# A minibinder for the carrier domain of Pks15/1

The target was the carrier domain of Pks15/1, a type I polyketide synthase of phenolphthiocerol synthesis in Mycobacterium bovis. The site was a largely helical surface on which nonpolar side chains lay among charged ones.

Target sequence: ELLVGLVCLQAAAVLGRPSAEDVDPDTEFGDLGFDSLTAVELRNRLKTATGLTLPPTVIFDHPTPTAVAEYVAQQM

Starting minibinder, 83 residues: SEEERQRQALIAAIREAPIEDEALRERLLRAVDPLRGKLSADELRRLREQMQNGEGIAEAAEAIENLAELFAEHPGARERFRQ

Co-folded model of the target and the binder:
């Protein structure tokens, strides 16, 4: 729950949207408007926020905010 | 092409940016070459604009290096979003 909110917050920031609530956690990143640049920006923000080493493909392999949050939870 | 025009503009922006660490500048210039064909014109334009914005230089440099790492290890990653 908290991790999903964190991922949505960071995704909103990367996309220039005003709040985490503008990011549906079950919509795929591609449908949210992500491309390769925004995907690596999100990965880097999540790396900084969590302190985890995340694979460079994390946004590509876990294509929704919920899926990323589940992966990150497993790494903690 | 528009992609190539934006890629060349990004190279010029890296050369002109106030980057004190010349090793970083050279690393960035090397990193742009393997990105050929991997980024859209819009992605390249956004990187160029960040590089030309003094506050955005560090973020753009980090993004360029992260993209180079991504595509060196996972050459087909871009295609996942295009599907």
């Amino acid at each position: 729950e908290l991790l999903v909110g964190l991922v949505c917050l960071q995704a909103a920031a990367v996309l220039g949207r005003p709040s985490a609530e503008d990011v549906d956690p079950d919509t795929e990143f591609g449908d949210l408007g992500f491309d390769s640049l925004t995907a690596v920006e999100l990965r880097n923000r999540l790396k900084t926020a969590t302190g985890l080493t995340l694979p460079p493909t994390v946004i590509f392999d876990h294509p929704t905010p919920t899926a990323v949050a589940e992966y990150v939870a497993q790494q903690m | 092409s528009e992609e190539e025009r934006q890629r060349q503009a990004l190279i010029a922006a890296i050369r002109e940016a106030p980057i004190e660490d010349e090793a970083l500048r050279e690393r960035l210039l090397r990193a742009v070459d393997p990105l050929r064909g991997k980024l859209s014109a819009d992605e390249l334009r956004r990187l160029r604009e960040q590089m030309q914005n003094g506050e955005g230089i560090a973020e753009a440099a980090e993004a360029i290096e992260n993209l180079a790492e991504l595509f060196a290890e996972h050459p087909g990653a871009r295609e996942r979003f295009r599907q």

All structures and outcomes described here were computed, and none was measured in a binding experiment.

On the binder's helix 3, Glu43, Arg46 and Leu47 gathered around target Leu37. Glu43 also hydrogen-bonded to the backbone of target Ser36 and Leu37, while Arg46 formed a salt bridge with target Asp35. On helix 4, Asn66 and Leu67 met target Val40, and Leu70 reached target Pro56, Thr57 and Phe60. The following loop set Ala77, Arg80 and Phe81 against target Phe60.

Each mutant was made from, and compared with, the best design so far, called the template.

## Helix 3 and the C-terminal loop

As a result of E43H/E69V/F81K, predicted affinity fell sharply. The mutant could not be placed reliably on the target, so its contacts were unknown. In the template, Glu43 had gripped the target backbone, Glu69 on helix 4 had grazed target Arg43 and Pro56, and Phe81 had rested against target Gly30, Asp35, Ala39 and Phe60. Lysine was plausibly a poor substitute for that ring, but the three effects could not be separated.

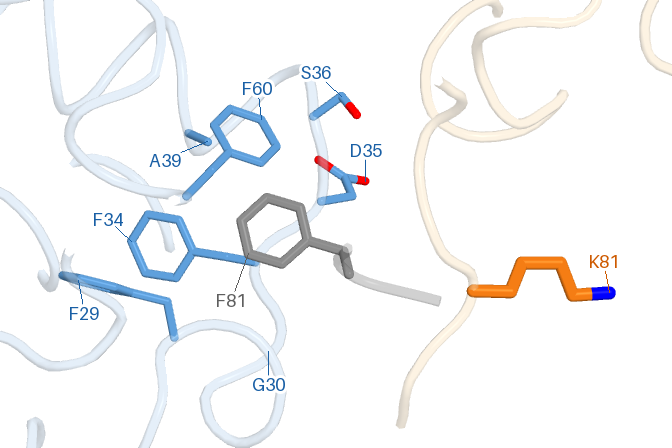
F81K laid onto the template's pose near target Gly30, Asp35, Ala39 and Phe60, with the old side chain gray, the new one orange and target residues blue. Throughout, dashed lines are the polar contacts of just the one model drawn; a bond that most other predictions lack is treated as absent in the text.

In a word, the prediction for H74M was better, and by a wide margin. In the binder's loop, histidine had touched only target Thr57, whereas methionine reached Phe60 as well. Its flexible, nonpolar chain probably fitted well against the aromatic ring. Helix 4 also gained contacts: Glu69 paired with target Arg43, Leu70 met target Val40, and Glu73 met target Pro56. This mutant became the template.

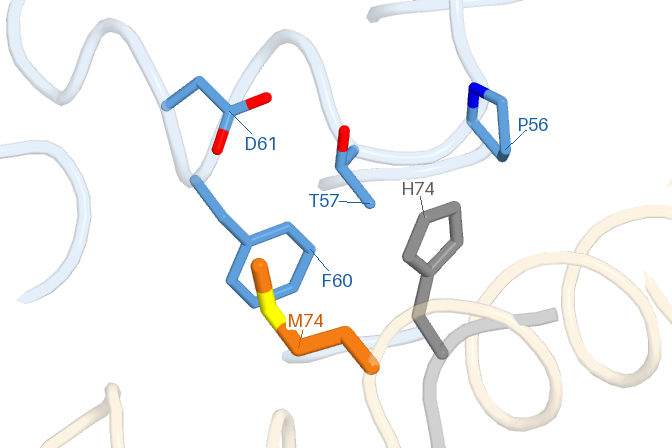
H74M beside target Pro56, Thr57, Phe60 and Asp61.

The computed consequence of E43W/L67M/M74W was greatly weakened binding. No dependable complex emerged. Bulky tryptophans had displaced both the hydrogen-bonding Glu43 and the newly placed Met74, while the leucine against target Ser36, Leu37 and Val40 had also gone. Crowding was one possible cause.

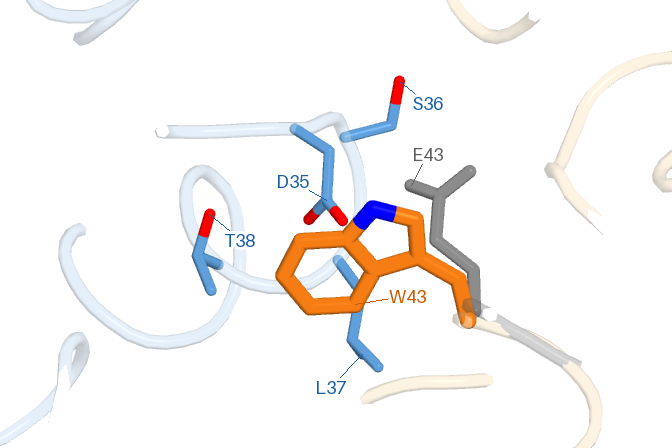
E43W laid onto the template's pose near target Asp35, Ser36 and Leu37.

The model's best guess was that E43F/Q50E weakened binding severely. It settled on no clear arrangement of the two chains. Phenylalanine's side chain could not accept the hydrogen bonds made by Glu43, and Q50E put an acid on helix 3 where glutamine had brushed target Glu41. Either could have contributed.

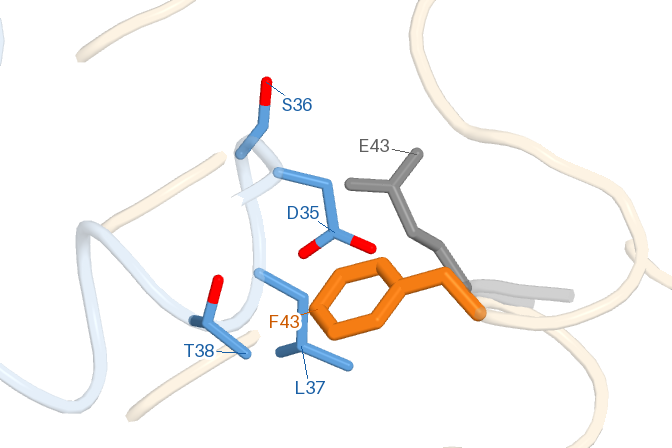
E43F laid onto the template's pose near target Asp35, Ser36 and Leu37.

Following E43S/R46W/L67V, the binder was predicted to bind far more weakly. Its position became uncertain. All three original residues had touched target Leu37, so shortening two and exchanging the salt-bridging Arg46 for tryptophan may have dismantled the cluster around it.

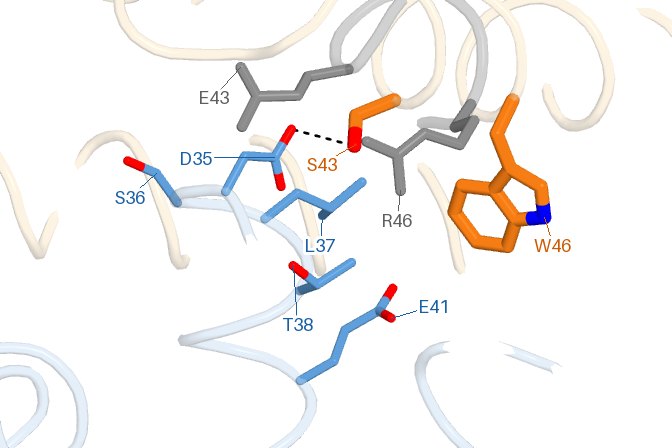
E43S/R46W near target Asp35, Ser36, Leu37 and Glu41.

Per the model, Q50R/E55D probably did little to affinity. Arg50 turned a marginal contact with target Glu41 into a salt bridge, while position 55 on helix 4 made no lasting contact in either form. The new ion pair may have barely repaid the cost of shedding water. The template was kept.

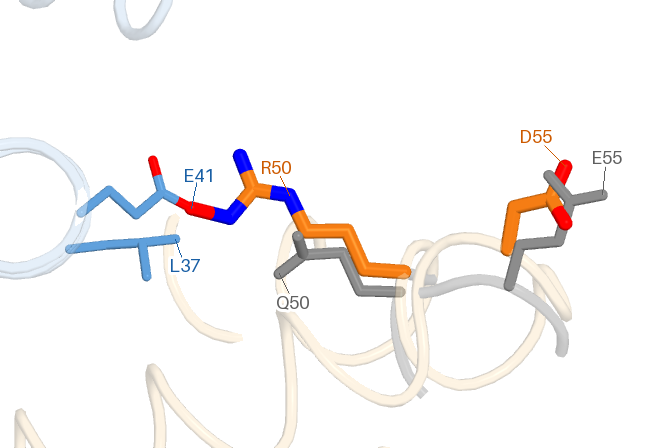
Q50R/E55D with target Leu37 and Glu41.

As a result of R46E/Q50I, modelled affinity decreased. Glu46 still lay against target Leu37 but lost arginine's salt bridge to target Asp35, and Ile50 made no persistent contact. Binder Asp42 no longer sat near the like charge of Asp35, yet any relief was apparently too small. The missing bridge was the likeliest cause, though it was not isolated.

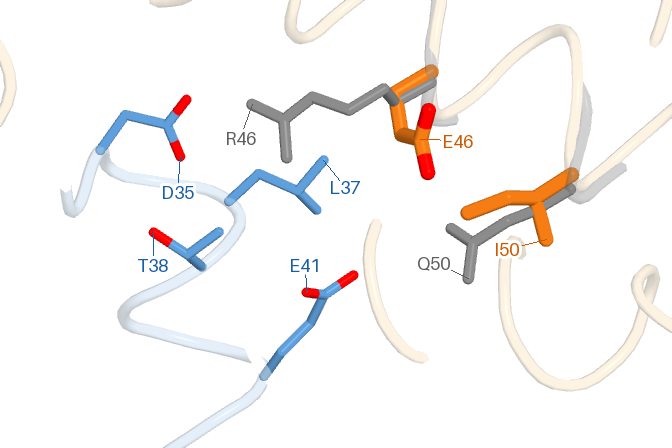
R46E/Q50I near target Asp35, Leu37 and Glu41.

## Helix 4 and its flanking contacts

The short verdict on P34S/E69D/M74N was much worse predicted binding. Asn74 kept target Thr57 but lost Phe60, and the shorter Asp69 reached neither target Arg43 nor Pro56. Position 34, on helix 2, had no stable contact before or after. Leu70 slid from target Val40 to Pro56, and the hydrogen bond to target Asn44 passed from Glu62 to Asn66. The contacts that had arrived with Met74 were undone, which probably explained the decline.

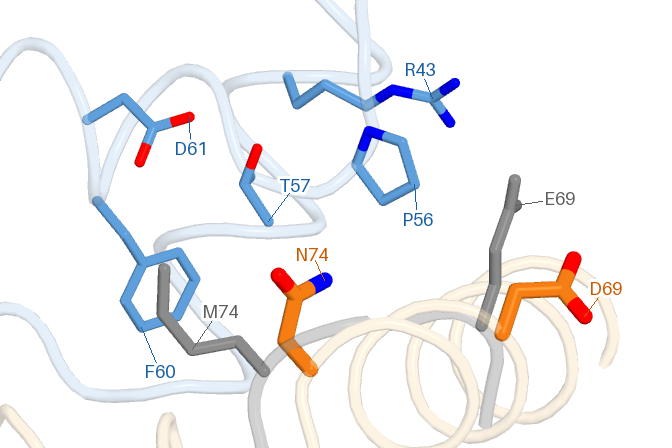
E69D/M74N near target Arg43, Pro56, Thr57 and Phe60.

The expected consequence of E62Q/E73V/R82P was strengthened binding. On helix 4, Gln62 gave up a hydrogen bond and only skimmed target Asn44, while Val73 kept the contact with target Pro56. In the loop, Pro82 lay against target Gly30, whereas arginine had paired with target Asp31. Valine may have suited the target's nonpolar proline, but the contacts did not clearly explain the gain. All three replacements entered the template.

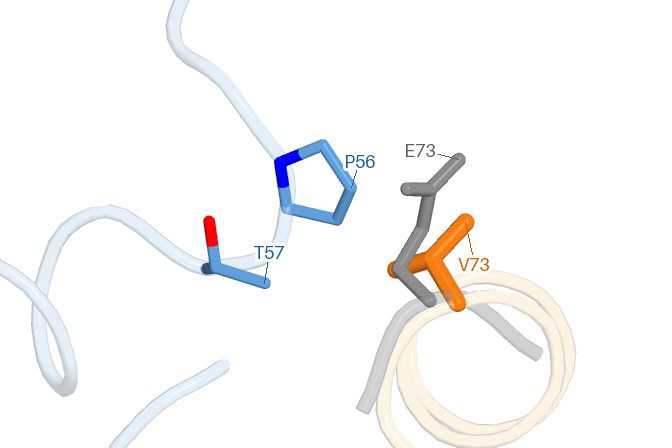
E73V beside target Pro56 and Thr57.

The computed estimate was that V73A/M74N weakened binding greatly. Ala73 fell short of target Pro56, Asn74 again lost target Phe60, and binder Arg80 lost a hydrogen bond to the Phe60 backbone. Both Asn74 mutants thus pointed to the value of methionine's reach, although neither changed that position alone.

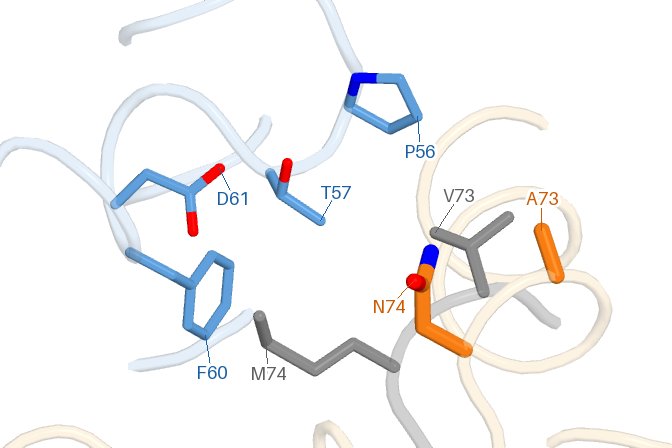
V73A/M74N near target Pro56, Thr57 and Phe60.

Following E43K/L47K/L70F, the binder was expected to hold the target much more weakly. No trustworthy binding geometry was found. Two lysines had replaced residues that flanked target Leu37, and a larger ring had replaced the leucine lying against target Val40, Thr57 and Phe60. Misplaced charge and excess bulk were both plausible causes.

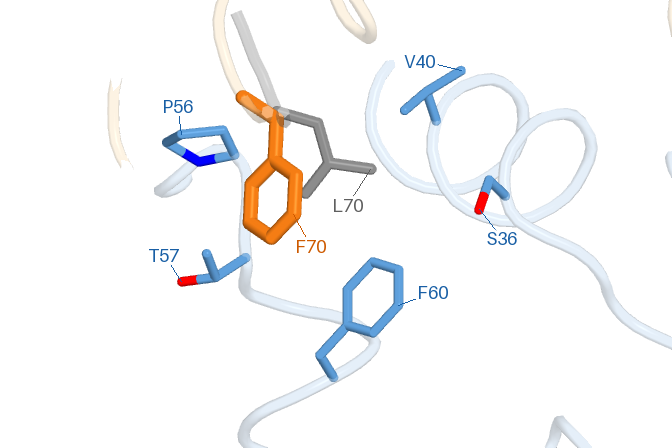
L70F laid onto the template's pose near target Val40, Thr57 and Phe60.

According to the model, E59A probably left affinity about where it was. Glu59 on helix 4 had lain near the like charge of target Glu41, and alanine made no regular contact. Any repulsion there seemed to cost little, and the template retained Glu59.

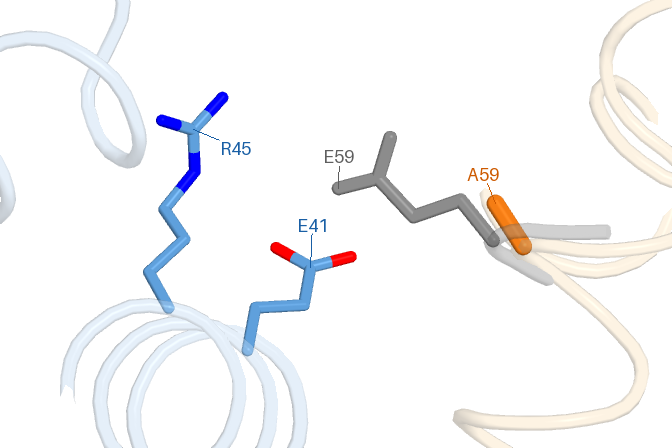
E59A with target Glu41 and Arg45.

With A63S, predicted affinity held. Ala63 on helix 4 had only grazed target Leu37 and Val40, and serine added an equally faint contact with target Glu41. Its hydroxyl apparently found no useful partner, and the replacement was not carried forward.

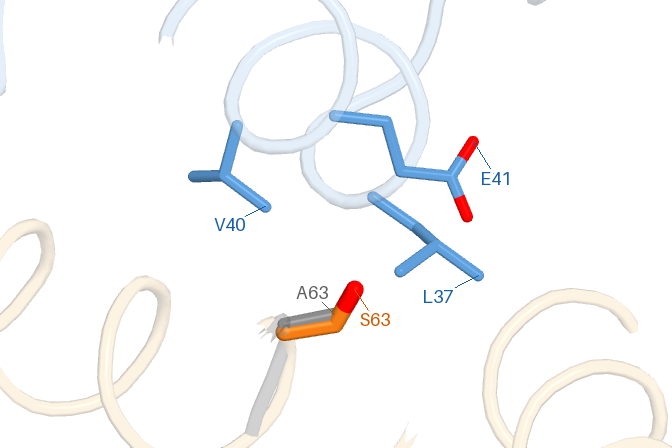
A63S near target Leu37, Val40 and Glu41.

Summed up briefly, the forecast for L47F/F81W was far worse. The binder's placement could not be resolved. Leu47 had met target Leu37, and Phe81 had nestled among target Gly30, Phe34, Asp35 and Phe60. Both replacements were hydrophobic but larger, suggesting that at least one site had little room to spare.

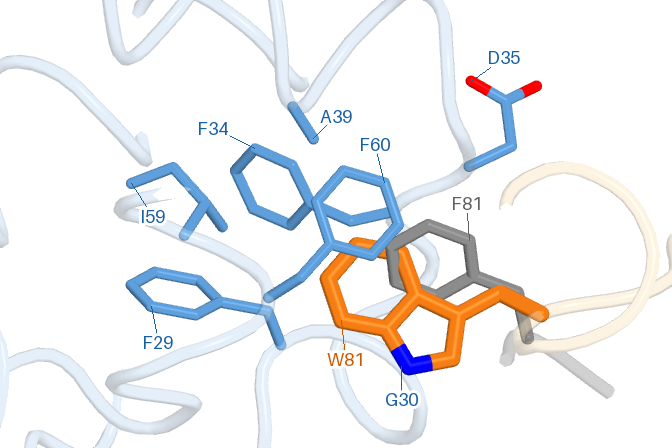
F81W among target Gly30, Phe34, Asp35 and Phe60.

The modelled consequence of Q62N was preserved binding. Asn62 formed a hydrogen bond to target Asn44, which glutamine had scarcely reached. Together with the earlier loss of this bond in an improved mutant, that suggested it was worth little from position 62. Gln62 stayed in the template.

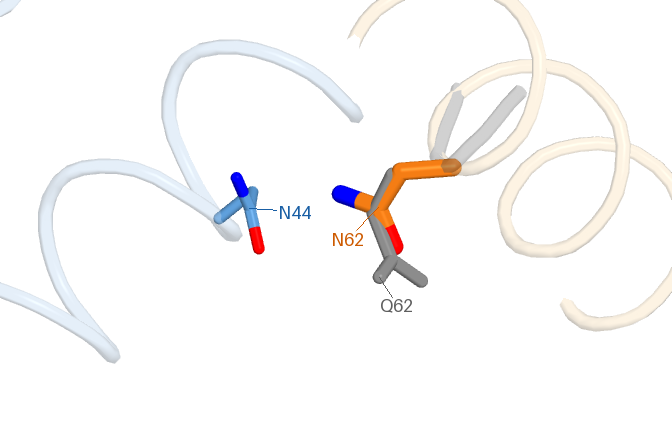
Q62N beside target Asn44.

## Around target Ser36, Leu37 and Val40

The model's guess was that E43R/M74Q weakened binding drastically. As with every mutant that altered Glu43, no convincing complex was obtained. Glutamate probably accepted hydrogen bonds from the backbone amides of target Ser36 and Leu37, a role arginine could not fill despite its charge complementing target Asp35. Gln74 also made the partner of target Phe60 more polar, so the cause remained ambiguous.

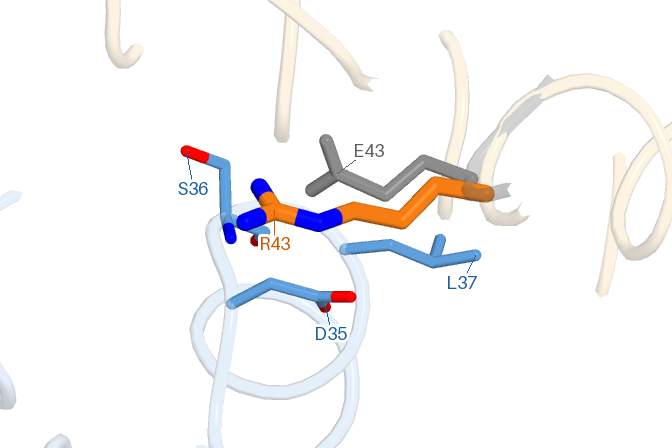
E43R laid onto the template's pose near target Asp35, Ser36 and Leu37.

Following L47K, the binder was computed to bind far more weakly. Lysine still touched target Leu37 and even added a salt bridge with target Glu41. Because this replacement stood alone, the loss belonged to position 47. Pairing leucine with leucine was presumably worth much more than the new ion pair.

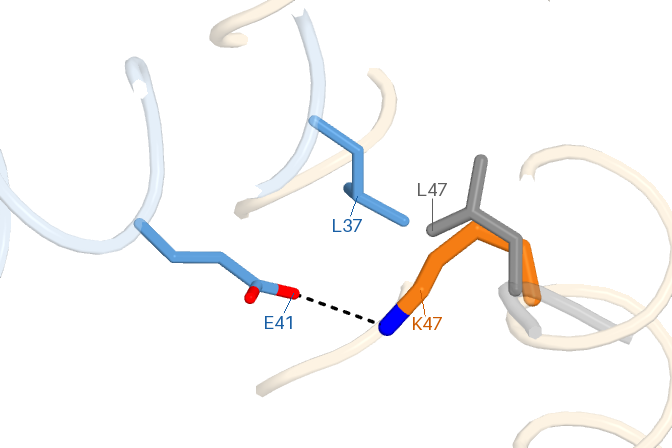
L47K beside target Leu37 and Glu41.

Per the model, L39I/L70I probably lowered affinity. Loop position 39 remained at the fringe of target Ser36. Ile70 kept target Thr57 and Phe60 but exchanged Val40 for Pro56. Meanwhile Leu67 lost target Leu37, and Glu69 lost target Arg43 and Pro56, although Asn66 gained a hydrogen bond to target Asn44 and Phe81 reached target Phe29. Branching closer to the backbone at position 70 may have shifted the seating of helix 4.

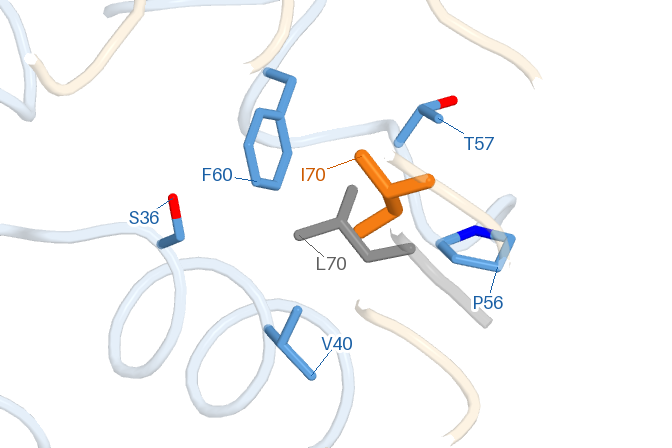
L70I near target Val40, Pro56, Thr57 and Phe60.

As a result of L28V/N66S, predicted affinity increased. Ser66 kept asparagine's contact with target Val40 and added hydrogen bonds to target Arg43 and Asn44. Along helix 4, Glu59 paired with target Arg45, Gln62 settled against target Asn44, and Leu70 gained target Pro56 as Val73 lost it. Position 28 on helix 2 made no sustained contact in either form, so the small, polar serine was the likelier cause, though it was not tested alone. Both replacements were kept.

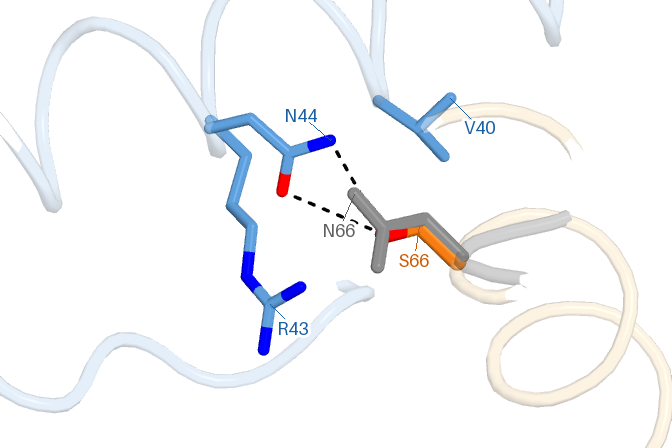
N66S beside target Val40, Arg43 and Asn44.

## The interface as a whole

The best design overall carried L28V/E62Q/N66S/E73V/H74M/R82P. It was predicted to bind far better than the starting minibinder, and its interface was modelled with confidence.

Final sequence: SEEERQRQALIAAIREAPIEDEALRERVLRAVDPLRGKLSADELRRLREQMQNGEGIAEAAQAIESLAELFAVMPGARERFPQ

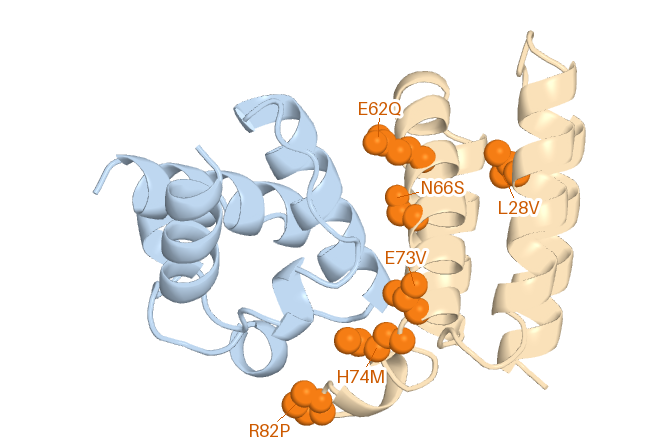
The final complex, with the target pale blue, the binder pale orange and the side chains that differ from the start as orange spheres.

The predictions favored a binder that covered target Leu37, Val40 and Phe60 with closely fitted nonpolar side chains: leucines at 47, 67 and 70, methionine at 74 and phenylalanine at 81. The evidence was firmest for Leu47 and Met74, each isolated by a single replacement. Around this core they favored Glu43 at the backbone of target Ser36 and Leu37, Arg46 opposite target Asp35, Glu69 opposite target Arg43, and a small hydroxyl side chain at 66 for target Arg43 and Asn44, although these preferences were inferred from combined replacements.

They disfavored lysine at 47, along with mutants that removed Glu43, reversed the charge at 46, made position 74 polar or put larger aromatic rings into the core. An extra salt bridge from position 50 or hydrogen bond from position 62 brought no predicted gain, so polar contacts appeared useful only at particular positions and alongside intact nonpolar packing.